User: The target is 7,8-dihydroneopterin aldolase from Oceanospirillales.

Target sequence: MDKVFIRGLKIETVIGVFAWEKQVQQPLIFDLTMDWDITKAAETDDLAYALNYAAVSDRVIEFVQGNQYDLLERLLVQLAETLRTEFSISKIKIRVEKPAVAPDAIAVGLEIERG

Starting minibinder: PSAEEKALLAKRAPLRKTRRDRNYGFQALMAGIVDYFDGLREANKGDGKLADQYLQMMRATLTAVNKRHTAIRAILNGLISAVEDQIDAVRNQ

Backbone model:
């Protein structure tokens, strides 16, 4: 299946369970891969048949900054369902990376797939 | 492991310890800042303007400390990564 992707989408938001995390914005980095058959867009050169990845990016920013979650798990599951429904995406993979608070890690993250 | 690999592991160990120690110190500092300003906000909850000023001061302080910690952590991660690349190169000889 053809795929449309967004890589390295950096979004400042409030996330986490520690008391200080509720008071500061932290950068989350998102990578999205979405199943989308590009055949008709390629044949017609018509934007109407393309997945509008600019609109998807804007919606991700709006969703992440418009909702406050403690857990990455809840954020990603809700984001995936929202995007699949609103953009008619059959299968989506979302990876998020958060700066590590654990002593021995560079970053922590979660990757999910829905569809 | 070779003598070269052992020397590289010995170089990596103190960098990892420094990163670990700073992360614990950072967490303790951030928690202390929250406790300090939450105490001030509670003591002044009858003065909404003053309580809000303490909240904004806390947010500014936490943001500055987090930004500095993040910058220093990036430097340490870079140094550790460089040593790890050298270890990988030795192991793949």
């Amino acid at each position: 299946m053809d795929k449309v992707f967004i890589r390295g989408l950096k979004i400042e938001t409030v996330i986490g369970v520690f008391a200080w995390e509720k008071q500061v914005q932290q950068p989350l980095i998102f990578d999205l891969t979405m199943d989308w058959d590009i055949t008709k867009a390629a044949e017609t050169d018509d934007l109407a048949y393309a997945l509008n990845y600019a609109a998807v990016s804007d919606r991700v920013i709006e969703f992440v900054q418009g909702n406050q979650y403690d857990l990455l798990e809840r954020l990603l599951v809700q984001l995936a369902e929202t995007l699949r429904t609103e953009f008619s995406i059959s299968k989506i993979k979302i990876r998020v990376e958060k700066p590590a608070v654990a002593p021995d890690a560079i970053a922590v993250g979660l990757e999910i797939e829905r569809g | 492991p070779s003598a070269e690999e052992k020397a590289l592991l010995a170089k990596r160990a103190p960098l990892r310890k420094t990163r670990r120690d700073r992360n614990y110190g950072f967490q303790a500092l951030m928690a202390g800042i929250v406790d300090y300003f939450d105490g001030l906000r509670e003591a002044n909850k009858g003065d909404g303007k003053l309580a809000d000023q303490y909240l904004q001061m806390m947010r500014a302080t936490l943001t500055a400390v987090n930004k500095r910690h993040t910058a220093i952590r990036a430097i340490l991660n870079g140094l550790i990564s460089a040593v790890e690349d050298q270890i990988d190169a030795v192991r793949n000889q």

Advisor: All structures and binding effects here are a prediction model's plausible guesses, not measurements.

User: The binder's Arg59, in helix 2, hydrogen-bonds to target Gln23. Is Arg59Leu an upgrade?

Advisor: No, a predicted downgrade, so the starting design remains the current lead. No reliable bound arrangement emerges, perhaps because leucine's side chain cannot form that hydrogen bond.

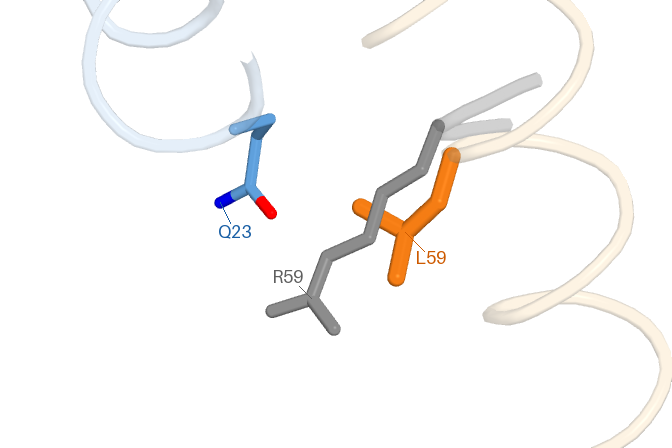
Arg59Leu beside target Gln23, with the old side chain gray, the new one orange and target residues blue. The close-ups each come from a single predicted structure, whose polar contacts are dashed; the text follows the consensus of the predictions, so the two can differ.

User: Binder Tyr24, in helix 1, rests against target Pro103. Up, down, or flat: binding after Tyr24Phe?

Advisor: Flat, as modelled, so tyrosine stays. Phenylalanine still meets the proline, suggesting the hydroxyl is dispensable, although binder Arg19 loses its hydrogen bond to target Asp104's backbone.

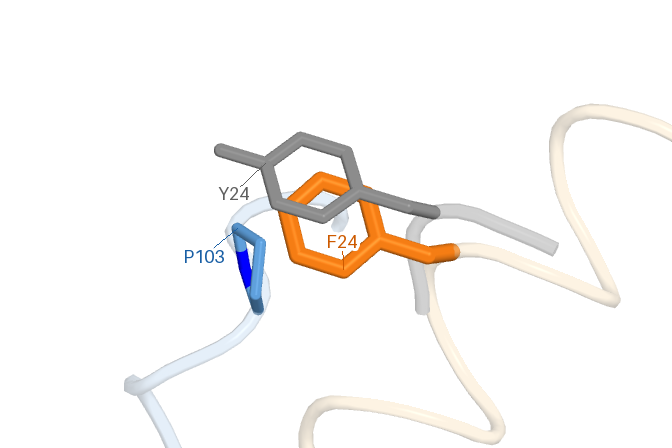
Tyr24Phe beside target Pro103.

User: Binder Arg20 touches target Pro103 and salt-bridges Asp104, while binder Arg73 hydrogen-bonds to the target backbone at Ala102 and Ala105. Could Arg20Pro+Arg73Gln give a tighter hold?

Advisor: No, a far looser hold is predicted, and the binder's placement becomes uncertain. Proline removes a charge and may distort helix 1, but the mutations' effects cannot be separated.

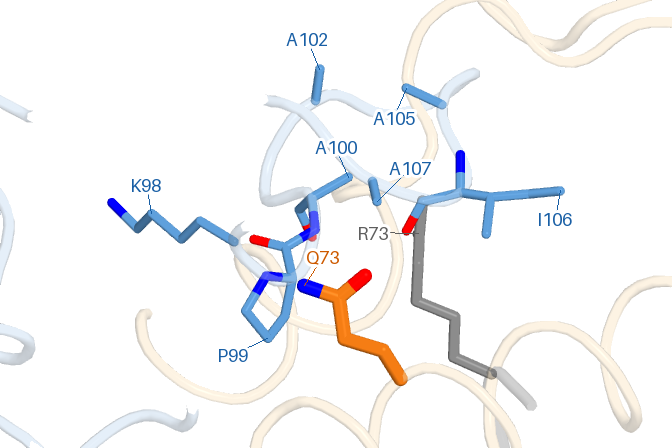
Arg73Gln overlaid on the current lead's pose, near target Ala102 and Ala105.

User: At those same arginines, does Arg20Val+Arg73Pro improve or worsen binding?

Advisor: It greatly worsens predicted binding, again leaving no dependable pose. Valine cannot form the salt bridge, and proline may disrupt helix 2.

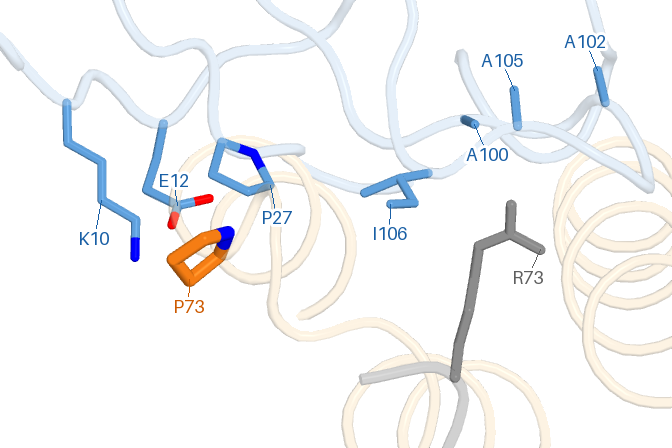
Arg73Pro overlaid on the current lead's pose, near target Ala102, Ala105 and Ile106.

User: One turn from the backbone-binding Arg73, binder Asn77 touches target Ile106. Is Arg73Thr+Asn77Asp worth pursuing?

Advisor: Not for binding, which is predicted to be about unchanged. Thr73 has no stable partner, Asp77 still meets Ile106, and binder Arg19 shifts its backbone bond from target Asp104 to Ala105. Arg73's hydrogen bonds therefore seem dispensable.

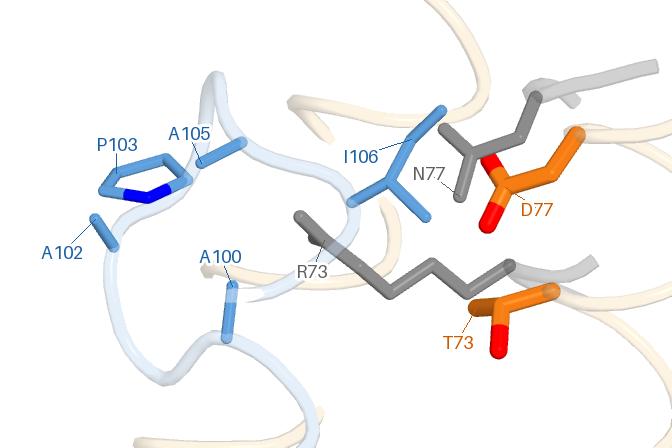
Arg73Thr+Asn77Asp near target Ala102, Ala105 and Ile106.

User: Binder Gln27 hydrogen-bonds to target Trp20, while binder Thr70 makes no lasting contact. Is Gln27Met+Thr70Leu an upgrade?

Advisor: Yes, a large predicted upgrade, and it becomes the current lead. From helix 1, Met27 nestles against target Phe18, Trp20 and Val101. From helix 2, Leu70 reaches target Pro27 and Pro99. Both plausibly bury hydrophobic surface, though neither can take sole credit.

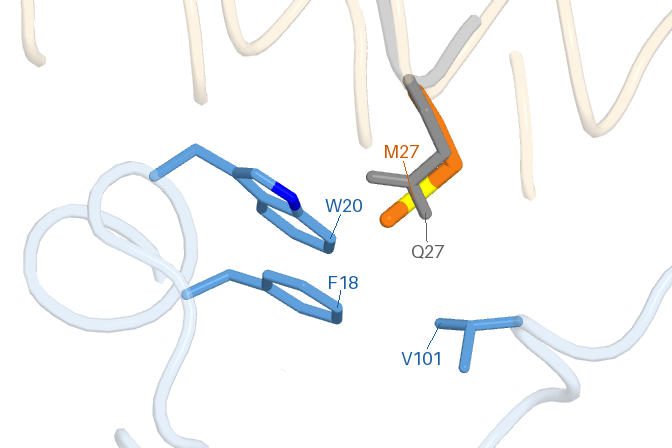
Gln27Met among target Phe18, Trp20 and Val101.

User: Binder Met30 also lies against target Trp20. Up, down, or flat after Met30Arg?

Advisor: Far down in the prediction, with no trustworthy placement. A charged group is probably costly to bury in this hydrophobic patch.

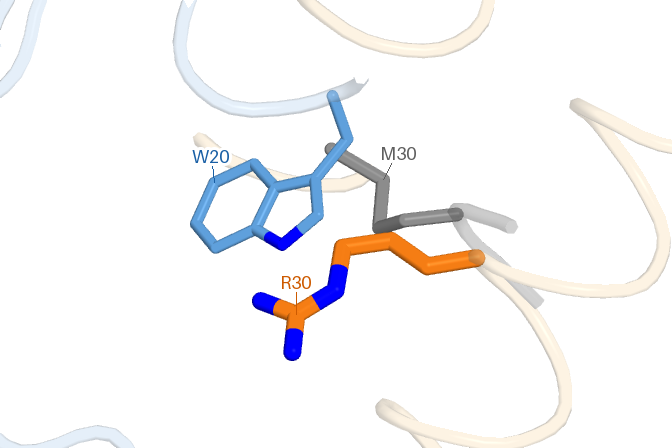
Met30Arg beside target Trp20.

User: Binder Leu62 contacts target Trp20 and Gln23, and binder Leu70 contacts target Pro27 and Pro99. Could Leu62Met+Leu70Met tighten the hold?

Advisor: No, the computed hold is much looser. Met62 keeps both partners, but Met70 keeps only Pro99. Branched leucine may fit better than flexible methionine at one or both sites.

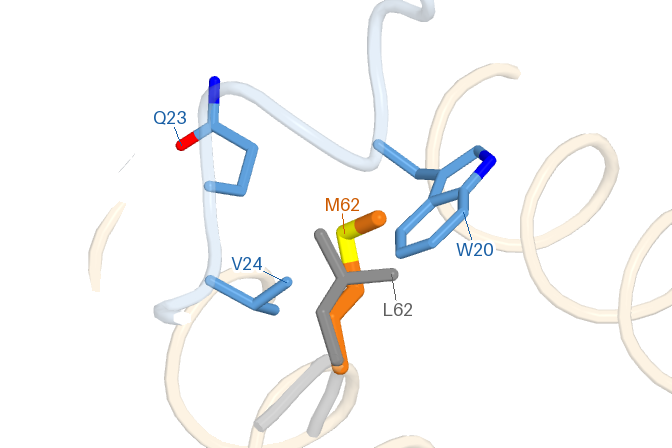
Leu62Met near target Trp20, Gln23 and Val24.

User: Binder Asn66 grazes target Trp20, Val24, Gln25 and Gln26. Binder Arg73 now touches target Ala100 and bonds to the backbone there and at Ala102 and Ala105. Does Asn66Tyr+Arg73Phe improve or worsen binding?

Advisor: It improves predicted binding, and both mutations join the current lead. Tyr66 lies across target Trp20, Val24, Gln26 and Pro27, hydrogen-bonding to Gln26, while Phe73 meets target Ala100 and Ile106. The added packing may outweigh the lost backbone bonds.

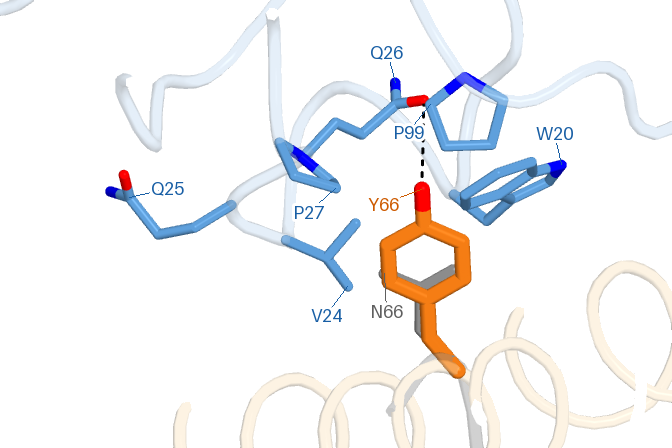
Asn66Tyr near target Trp20, Val24, Gln26 and Pro27.

User: Binder Arg19 now only brushes target Asp104 and Ile106, while binder Arg20 salt-bridges Asp104. Is Arg19Asn+Arg20Tyr worth pursuing?

Advisor: No, it is expected to bind worse. Asn19 has no persistent contact, and Tyr20 leans on target Pro103. That packing apparently cannot replace positive charge beside the aspartate.

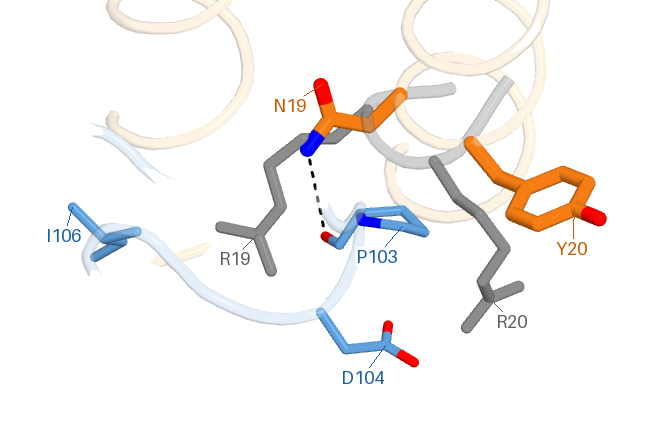
Arg19Asn+Arg20Tyr near target Pro103, Asp104 and Ile106.

User: Binder Asn23, in helix 1, touches target Val101. Is Asn23Tyr an upgrade?

Advisor: Yes, a predicted upgrade, carried into the current lead. Tyr23 spreads along the target loop at Val101, Ala102 and Pro103 and hydrogen-bonds to Val101's backbone. Binder Arg19 and His69 also gain bonds to that loop's backbone. This fuller grip seems to outweigh binder Phe26 and Met27 leaving Val101, and binder Tyr66 losing its hydrogen bond.

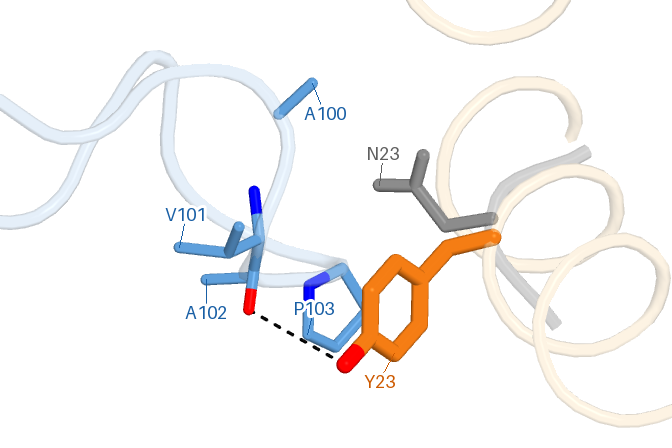
Asn23Tyr beside target Val101, Ala102 and Pro103.

User: Binder Asn77 still sits against target Ile106. Up, down, or flat after Asn77Val?

Advisor: Flat, by the prediction, so asparagine stays. Valine keeps the contact and binder Phe73 regains Ile106, while binder Arg19 packs less against target Asp104. The position seems tolerant of polar and nonpolar side chains.

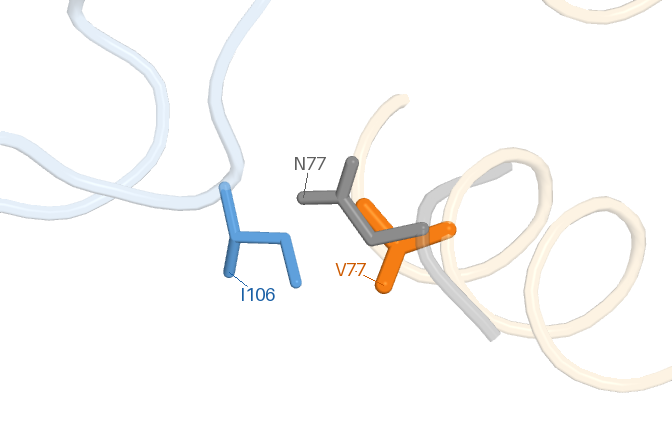
Asn77Val beside target Ile106.

User: Binder Arg59 touches and hydrogen-bonds to target Gln23, and binder Tyr66 covers target Trp20, Val24, Gln26 and Pro27. Could Arg59Leu+Tyr66Gln give a tighter hold?

Advisor: No, the modelled hold is looser. Leu59 touches Gln23 without bonding, Gln66 only skims its patch, and binder Leu62 loses Trp20. Arg59Leu also hurts alone, making it a likely contributor.

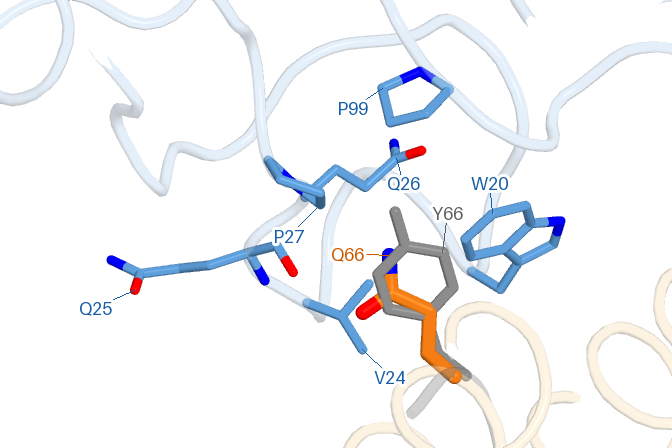
Tyr66Gln near target Trp20, Val24, Gln26 and Pro27.

User: Binder Arg19 bonds to the target backbone at Pro103 and Asp104, while binder Arg20 touches the former and salt-bridges the latter. Does Arg19Tyr+Arg20Phe improve or worsen binding?

Advisor: It sharply worsens computed binding. Both rings settle on Pro103, binder Tyr23 loses its hydrogen bond, and binder Met27 leaves target Trp20. Binder Arg16 picks up a salt bridge to Asp104, but apparently cannot make up for the lost interactions.

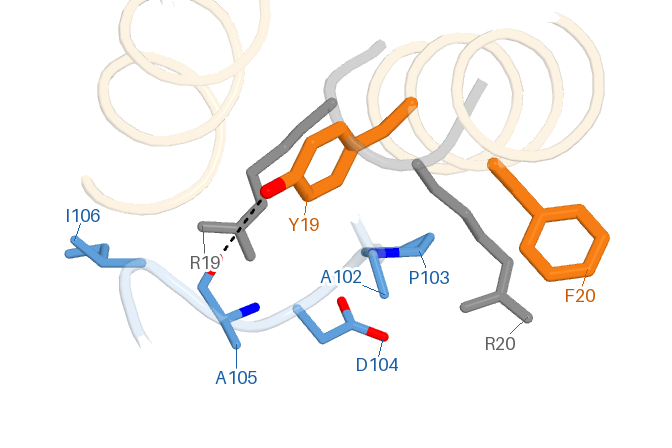
Arg19Tyr+Arg20Phe near target Pro103 and Asp104.

User: Binder Ala7, in helix 1, has no regular target partner, while binder Tyr66 covers the patch beside target Trp20. Is Ala7Glu+Tyr66Asn worth pursuing?

Advisor: Not for binding; the prediction is about the same, and the current lead stands. Glu7 finds no partner either, and Asn66 makes only glancing contact. This hints that Phe73 drives the gain from Asn66Tyr+Arg73Phe, though no variant isolates it.

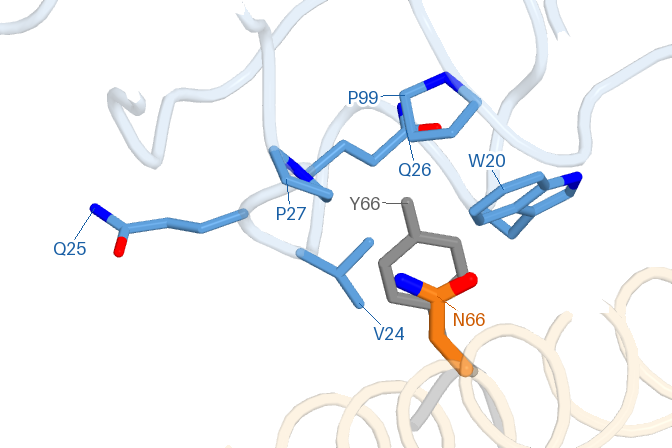
Tyr66Asn near target Trp20, Val24, Gln25 and Gln26.

User: With binder Tyr66 still on that patch, is Tyr66Leu an upgrade?

Advisor: No, more of a predicted sidegrade, so tyrosine stays. Leu66 keeps target Val24 and Gln26, and binder Leu62 also reaches Val24. The ring's wider coverage seems to add little.

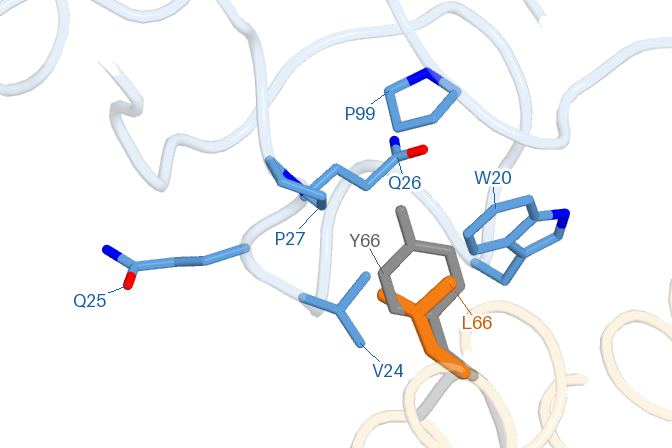
Tyr66Leu near target Trp20, Val24, Gln26 and Pro27.

User: Binder Leu55 just brushes target Gln23, the hydrogen-bond partner of binder Arg59. Up, down, or flat after Leu55Phe+Arg59Tyr?

Advisor: Down, as predicted. Both rings press against Gln23, but the hydrogen bond disappears. Its loss is a plausible cause, consistent with both Arg59Leu variants.

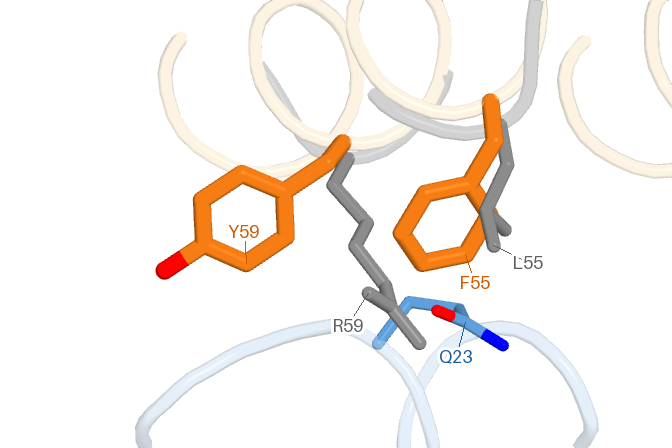
Leu55Phe+Arg59Tyr beside target Gln23.

User: Which design is best overall, and what does this target want?

Advisor: The current lead, carrying Asn23Tyr+Gln27Met+Asn66Tyr+Thr70Leu+Arg73Phe, has a confidently modelled interface and is predicted to bind far better than the start.

Final sequence: PSAEEKALLAKRAPLRKTRRDRYYGFMALMAGIVDYFDGLREANKGDGKLADQYLQMMRATLTAVYKRHLAIFAILNGLISAVEDQIDAVRNQ

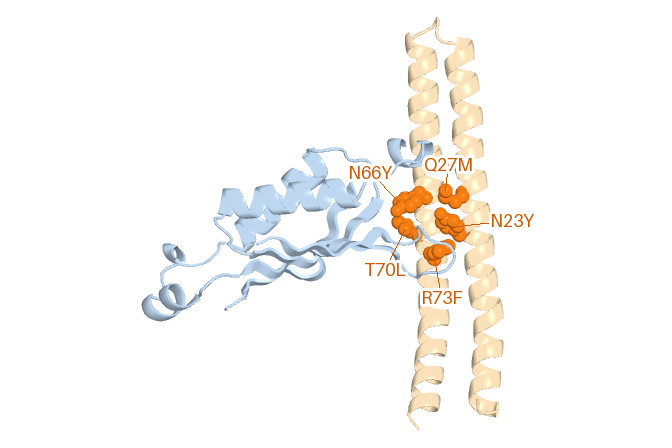
The final complex, with the target pale blue, the binder pale orange and side chains differing from the start as orange spheres.

The predictions favor hydrophobic cover around target Trp20, supplied by binder Phe26, Met27, Met30, Val34 and Leu62, with binder Leu70 against target Pro27. Along the target loop from Ala100 to Pro103, they favor tyrosine at binder position 23 and probably phenylalanine at 73. They also favor arginines at binder positions 19 and 20, judged mainly as a pair, facing target Asp104, and at 59, bonding to target Gln23.

Binder positions 24, 66 and 77 look more tolerant. The predictions argue against arginine at 30, exchanging both leucines at 62 and 70 for methionine, trading the favored arginines for packing alone, and probably prolines within the helices.